# A minibinder against an FeS cluster biogenesis domain-containing protein

Target, an FeS cluster biogenesis domain-containing protein: MLTLTPSASTVVKEIVDRSGAPAGAGLRIDTEDAAGTEFGVAIAPAPEERDSVVEQEGARVYLAENAAKALDDKTLDAHVAEDGRVAFDILPQRV

Starting binder, 78 residues: DNRMTIESAVLERKRKGNIVTLILTVRMRDTNGVPRKLIIILPFKVAPNNEGLEEAVAEKKEIVLILIDFLIKISEAV

The two are predicted to dock like this:
Amino acid sequence: MLTLTPSASTVVKEIVDRSGAPAGAGLRIDTEDAAGTEFGVAIAPAPEERDSVVEQEGARVYLAENAAKALDDKTLDAHVAEDGRVAFDILPQRV
Amino acid sequence: DNRMTIESAVLERKRKGNIVTLILTVRMRDTNGVPRKLIIILPFKVAPNNEGLEEAVAEKKEIVLILIDFLIKISEAV
């Protein structure tokens, strides 16, 4: 299952807060194909019925079934530069 | 190089009642020429009288730019 580093959790919460979304909102990641050539992200107020829910340290990420499979062995990391710029990294999970 | 190339980026603004939605669609090709499509959807509430509308839109565009970097990283990792 996708995991978040502590810094990624902080960044995800900040993005959702800055968007003005209601309580319970998260980043929803989806893909329309199993090959992963089309990805979408939205600020979603709630997970959809078959979504996987990643909730860490107050951050919420909702994953459509194909997105959950594509990211199953990944960790989301993020860092914030001194000027406030956000950079994401997708890392393989350690075993 | 192994980097994807951007072929188009289209930003739409749609409104329904007091909700504005920014939709960014980016079309890219990977190093093998395979088309990739990345879509960001960001809805947000606006004042009924449009007070501060363009400032709010500008602020939310910054979030859209963060989210496209996020999707690019995901697309590269899978």

The site had two parts. The binder's third strand paired through backbone hydrogen bonds with the target's Thr37, Phe39, Val41 and Ile43. Alongside it, the binder's helix covered a hydrophobic surface that included the target's Leu27, Ile29, Leu76 and Phe88, bordered by Arg18 and Ser19.

All structures and outcomes here were computed predictions, and none was measured experimentally. Each variant was built on and compared with the incumbent, the best design so far.

## F44K

The binder's Phe44, on the pairing strand, only grazed target Ser19. With lysine there, the variant was a far poorer predicted binder. Lys44 made equally little contact, while the helix lost packing against target Ile15 and Ser19. Direct contacts did not explain the loss, so the ring may have supported the binder's own fold.

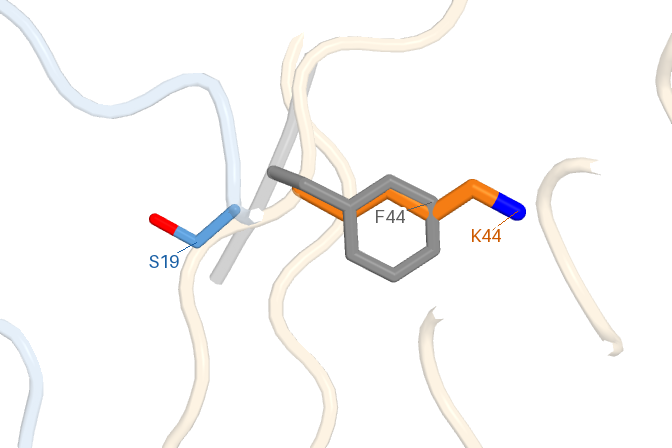
F44K near target Ser19, with the old side chain gray, the new one orange and the target blue. Only one of the repeated predictions is pictured each time, with dashes for its possible hydrogen bonds; the text counts only contacts that most of the models share.

## I63N

Ile63 of the binder's helix lay against target Arg18 and Ser19. Asparagine was predicted to weaken binding. It only brushed target Ile15 and Arg18, and the salt bridge to Arg18 shifted from binder Glu62 to Glu59. A polar amide probably covered this border less well than a hydrocarbon side chain. The starting design remained the incumbent.

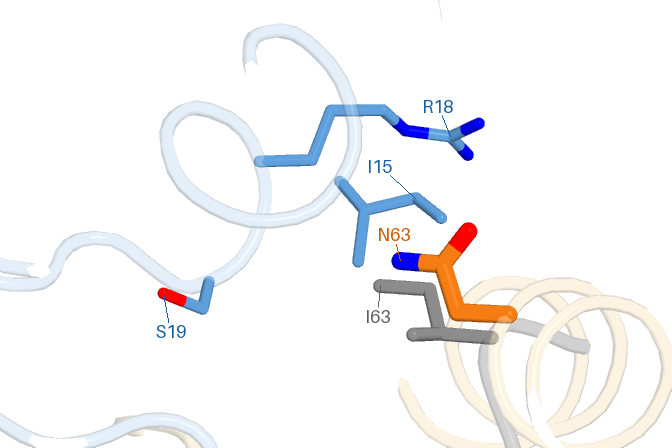
I63N with target Ile15, Arg18 and Ser19.

## R36H + I40V

On the binder's strand, Arg36 rested on target Thr37, and Ile40 on target Val41. The double variant was a better predicted binder and became the incumbent. Both smaller residues kept their partners, while binder Lys73 gained a salt bridge to target Asp89 and binder Ala77 a backbone hydrogen bond to target Lys74. Reduced bulk may have let the helix settle differently, but neither edit was tested alone.

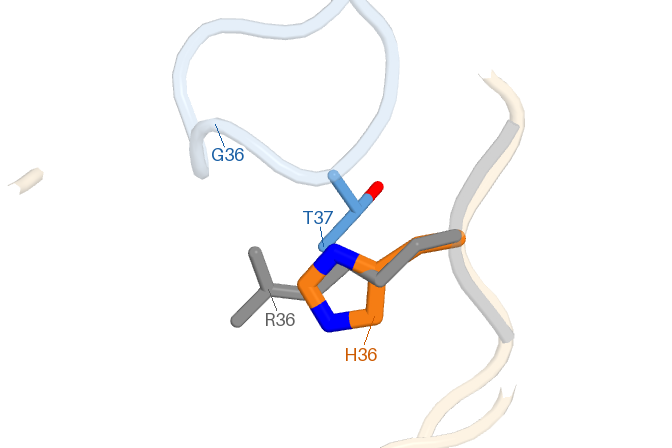
R36H beside target Gly36 and Thr37.

## L38A

Binder Leu38, also on the strand, contacted target Phe39. Trimming it to alanine left predicted binding about the same, and the edit was not kept. Ala38 hardly reached the ring, suggesting that this contact was dispensable.

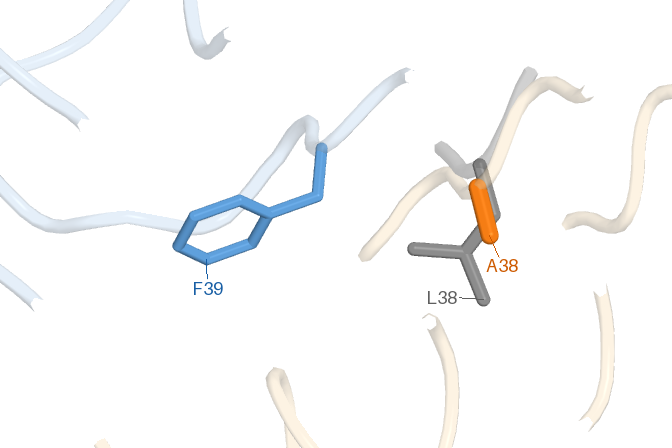
L38A beside target Phe39.

## M4L + I63L

The binder's Met4 sat in a loop without lasting target contact, while Ile63 met target Arg18 and Ser19. The two leucines were expected neither to help nor to hurt, so the incumbent stood. Leu4 made no steady contact either, and Leu63 kept both partners. Beside the asparagine result, this suggested that nonpolar bulk mattered more than branching at position 63.

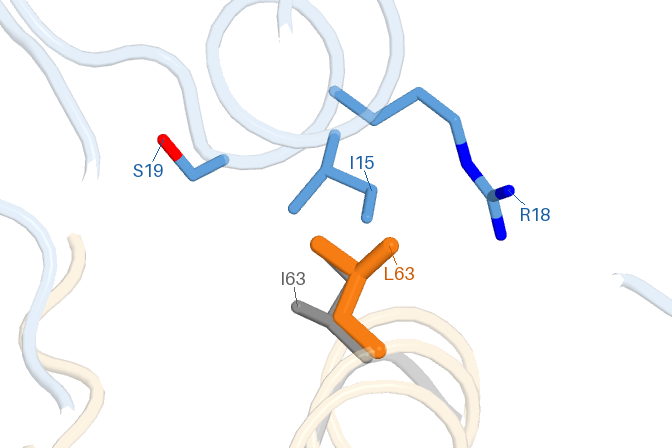
I63L with target Ile15, Arg18 and Ser19.

## L42R + F70Y

Leu42 on the binder's strand touched target Ile43, and Phe70 on its helix sat among target Ile29, Leu76 and Phe88. Together the edits were predicted to weaken binding greatly. Arg42 added a hydrogen bond to the backbone of target Ser19 and Tyr70 reached target Leu27, but the links to target Asp89 and Lys74 disappeared. Burying either a charge or a hydroxyl could have cost more than the new contacts repaid.

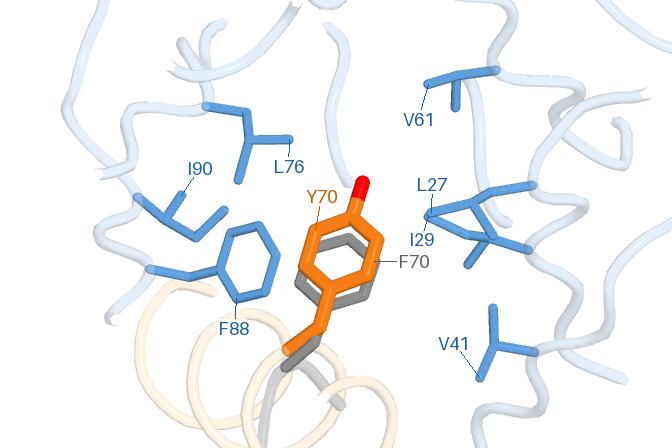
F70Y among target Leu27, Ile29, Leu76 and Phe88.

## F70I + L71K

Next to Phe70 in the hydrophobic patch, binder Leu71 covered target Phe39, Gly40 and Val41. Replacing both gave a much poorer predicted binder. Ile70 exchanged target Ile29 and Leu76 for Leu27 and Val41, and Lys71 hydrogen-bonded to the backbone of target Phe39. The strand lost its pairing with target Thr37. A charge beside the paired strands may have disturbed them, although the isoleucine could also have contributed.

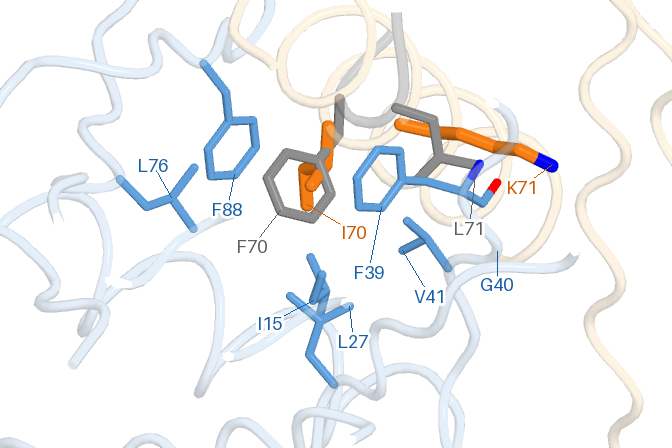
F70I + L71K with target Leu27, Phe39, Val41 and Phe88.

## L42V

This edit shortened the binder's Leu42, which leaned on target Ile43. It was predicted to strengthen binding and was carried forward. Val42 kept that contact, while neighbouring Ile41 regained packing against target Ala42 and a backbone hydrogen bond with target Ile43. Valine branches close to the backbone and favors strand geometry, which plausibly steadied this end of the pairing.

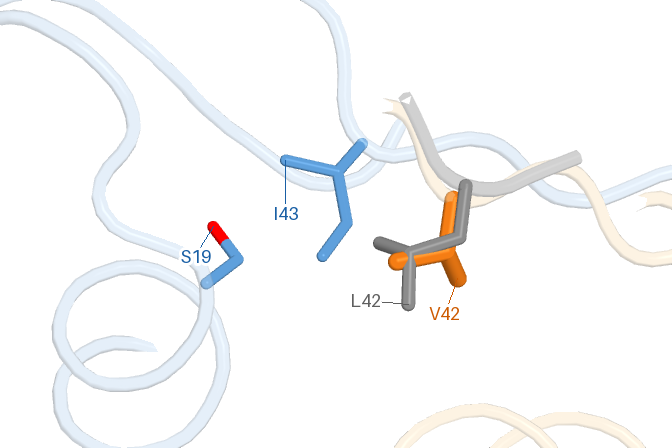
L42V with target Ser19 and Ile43.

## L67F + F70K

In the binder's helix, Leu67 touched target Leu27 and Val41, and Phe70 touched target Ile29, Val41, Leu76 and Phe88. The pair of edits was expected to hurt severely. No reliable bound arrangement emerged, so new contacts could not be assigned. Crowding at 67 and a buried charge at 70 were both possible causes.

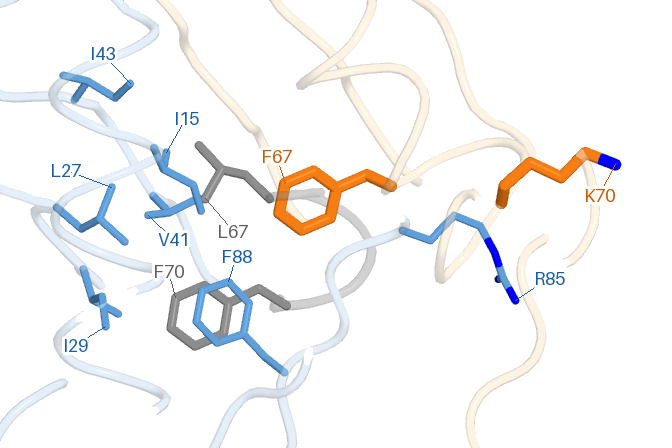
L67F + F70K laid onto the incumbent's pose, with target Leu27, Ile29, Val41 and Phe88.

## I66W + F70H

Binder Ile66, one helical turn from Phe70, contacted target Val86 and shared target Phe88 with it. This variant was a far poorer predicted binder. Trp66 added target Val11 and Ile15 and a hydrogen bond to the backbone of target Val86, but both His70 and binder Ile74 lost target Ile29. The polar histidine may have suited the patch poorly, or the bulky tryptophan may have shifted the helix.

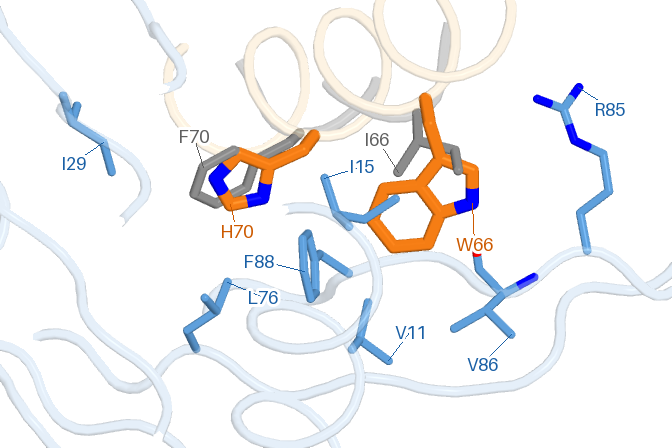
I66W + F70H with target Val11, Ile15, Ile29, Val86 and Phe88.

## I39F + F44Y

The backbone of binder Ile39 paired with target Phe39 and Val41, while binder Phe44 skimmed target Ser19. These edits were predicted to weaken binding. The new ring at 39 added packing against target Phe39 and Gly40 with the pairing intact, and Tyr44 stayed peripheral. Binder Phe70 lost target Val41, but the contacts offered no clear explanation.

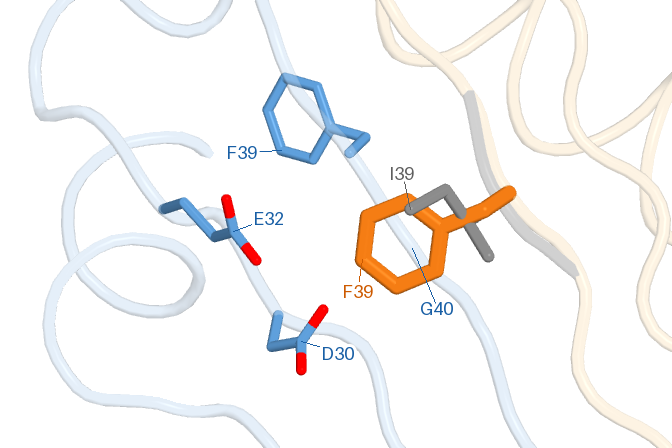
I39F near target Asp30, Glu32, Phe39 and Gly40.

## I74L

Late in the binder's helix, Ile74 lay on target Ile29, Phe39 and Ile90. Leucine made little difference to predicted binding and was not retained. It traded target Ile29 for target Leu71, apparently an even exchange of hydrophobic contacts.

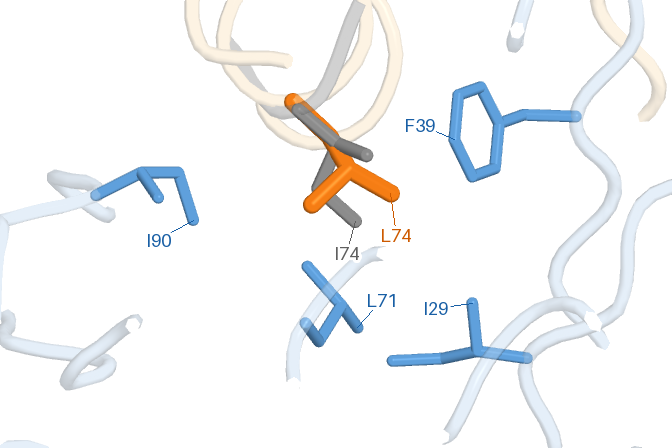
I74L among target Ile29, Phe39, Leu71 and Ile90.

## E62P

Glu62 of the binder's helix formed a salt bridge with target Arg18. The proline variant was a comparable predicted binder, leaving the incumbent in place. Pro62 scarcely met the arginine, so the bridge probably contributed little, as is common for exposed ion pairs.

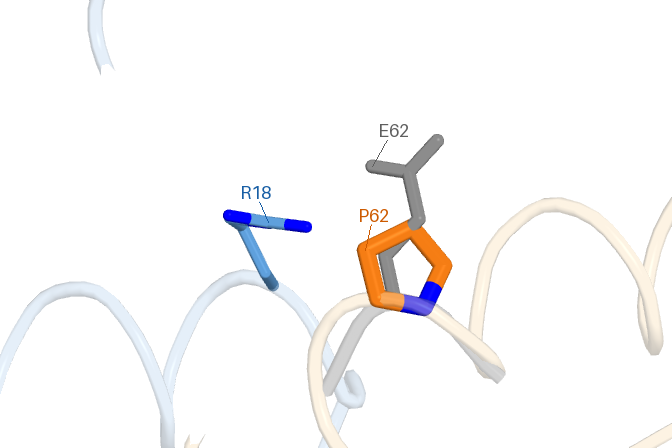
E62P beside target Arg18.

## I41R + V78I

Binder Ile41 paired with target Val41 and Ile43 and touched Ala42, while the binder's terminal Val78 met target Phe39 and Ala70. Predicted binding was essentially unchanged, and neither edit was kept. Both new residues preserved these contacts. Position 41 worked largely through its backbone, which probably explained its tolerance of arginine.

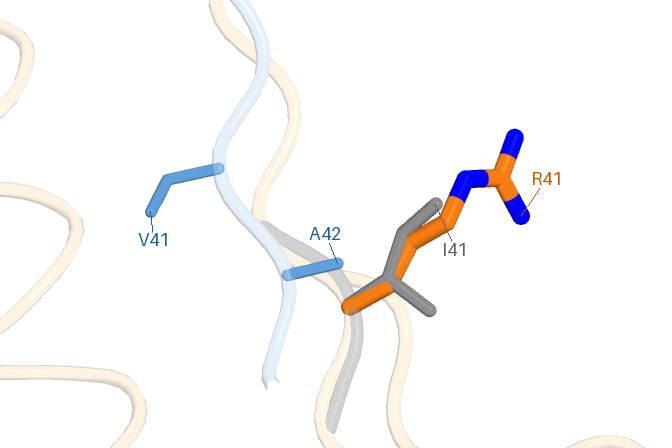
I41R with target Val41 and Ala42.

## I66E + F70L

The binder's Ile66 rested on target Val86 and Phe88, and its Phe70 on target Ile29, Val41, Leu76 and Phe88. The combination was a better predicted binder and became the incumbent. Glu66 kept target Val86 and took over the salt bridge to target Arg18 from binder Glu62. Leu70 held target Leu76 and Phe88, and binder Asp69 gained a hydrogen bond to the latter's backbone. Glutamate plausibly suited the charged border while leucine kept the patch nonpolar, though their contributions could not be separated.

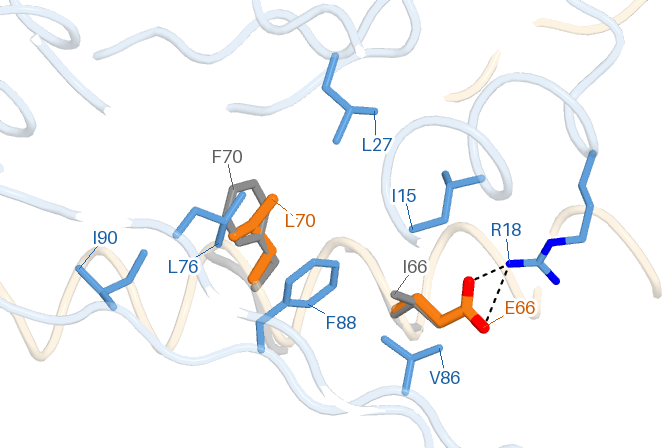
I66E + F70L with target Arg18, Leu76, Val86 and Phe88.

## I68L

Ile68 of the binder's helix had no persistent target contact. Leucine was expected to have little effect and was not adopted. It also stayed clear of the target, consistent with a conservative swap outside the interface.

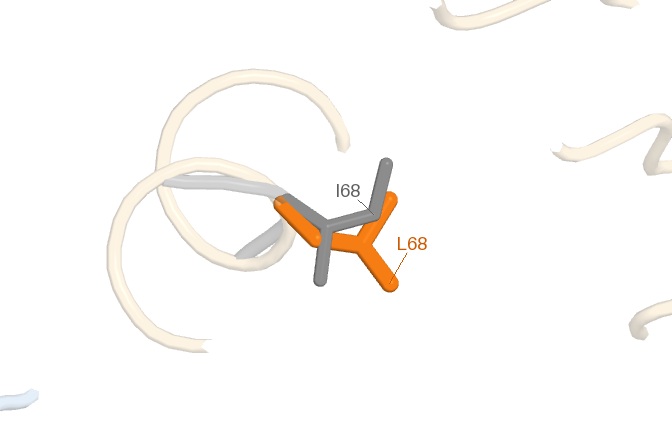
I68L, with no target residue near enough to be drawn.

## The final design and what the target wants

The best design carried R36H + I40V + L42V + I66E + F70L. It was a far better predicted binder than the start, with a confidently modelled interface.

Final sequence: DNRMTIESAVLERKRKGNIVTLILTVRMRDTNGVPHKLIVIVPFKVAPNNEGLEEAVAEKKEIVLELIDLLIKISEAV

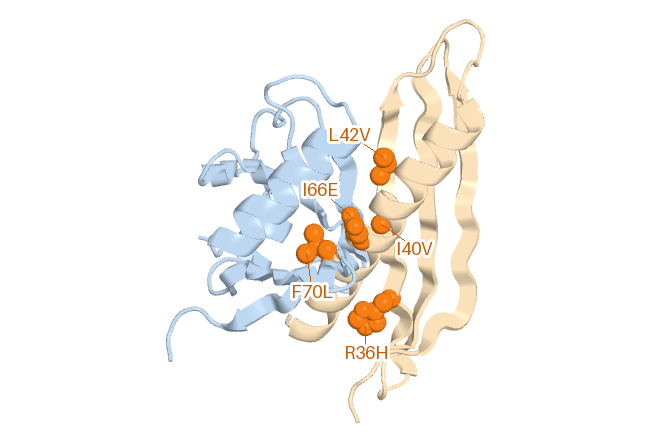
The whole final complex, with the target pale blue, the binder pale orange and side chains that differ from the start as orange spheres.

The predictions favored a binder strand pairing through the backbone at positions 37, 39 and 41, with valine at 42 and, as a pair, histidine at 36 and valine at 40. On the helix, the best design placed aliphatic side chains at 63, 67, 70, 71 and 74, with glutamate at 66 facing target Arg18. Binder Asp69 and Lys73 hydrogen-bonded to the backbone of target Phe88.

The predictions disfavored asparagine at binder position 63 and lysine at 44, where phenylalanine was the safest choice despite its slight target contact. Every variant with a polar or charged group at 70 or 71 fared much worse, although each carried a second edit. Extra contacts alone did not ensure better predicted binding. The favored pattern was an intact strand pairing beside a nonpolar helix face, with charges at the rim.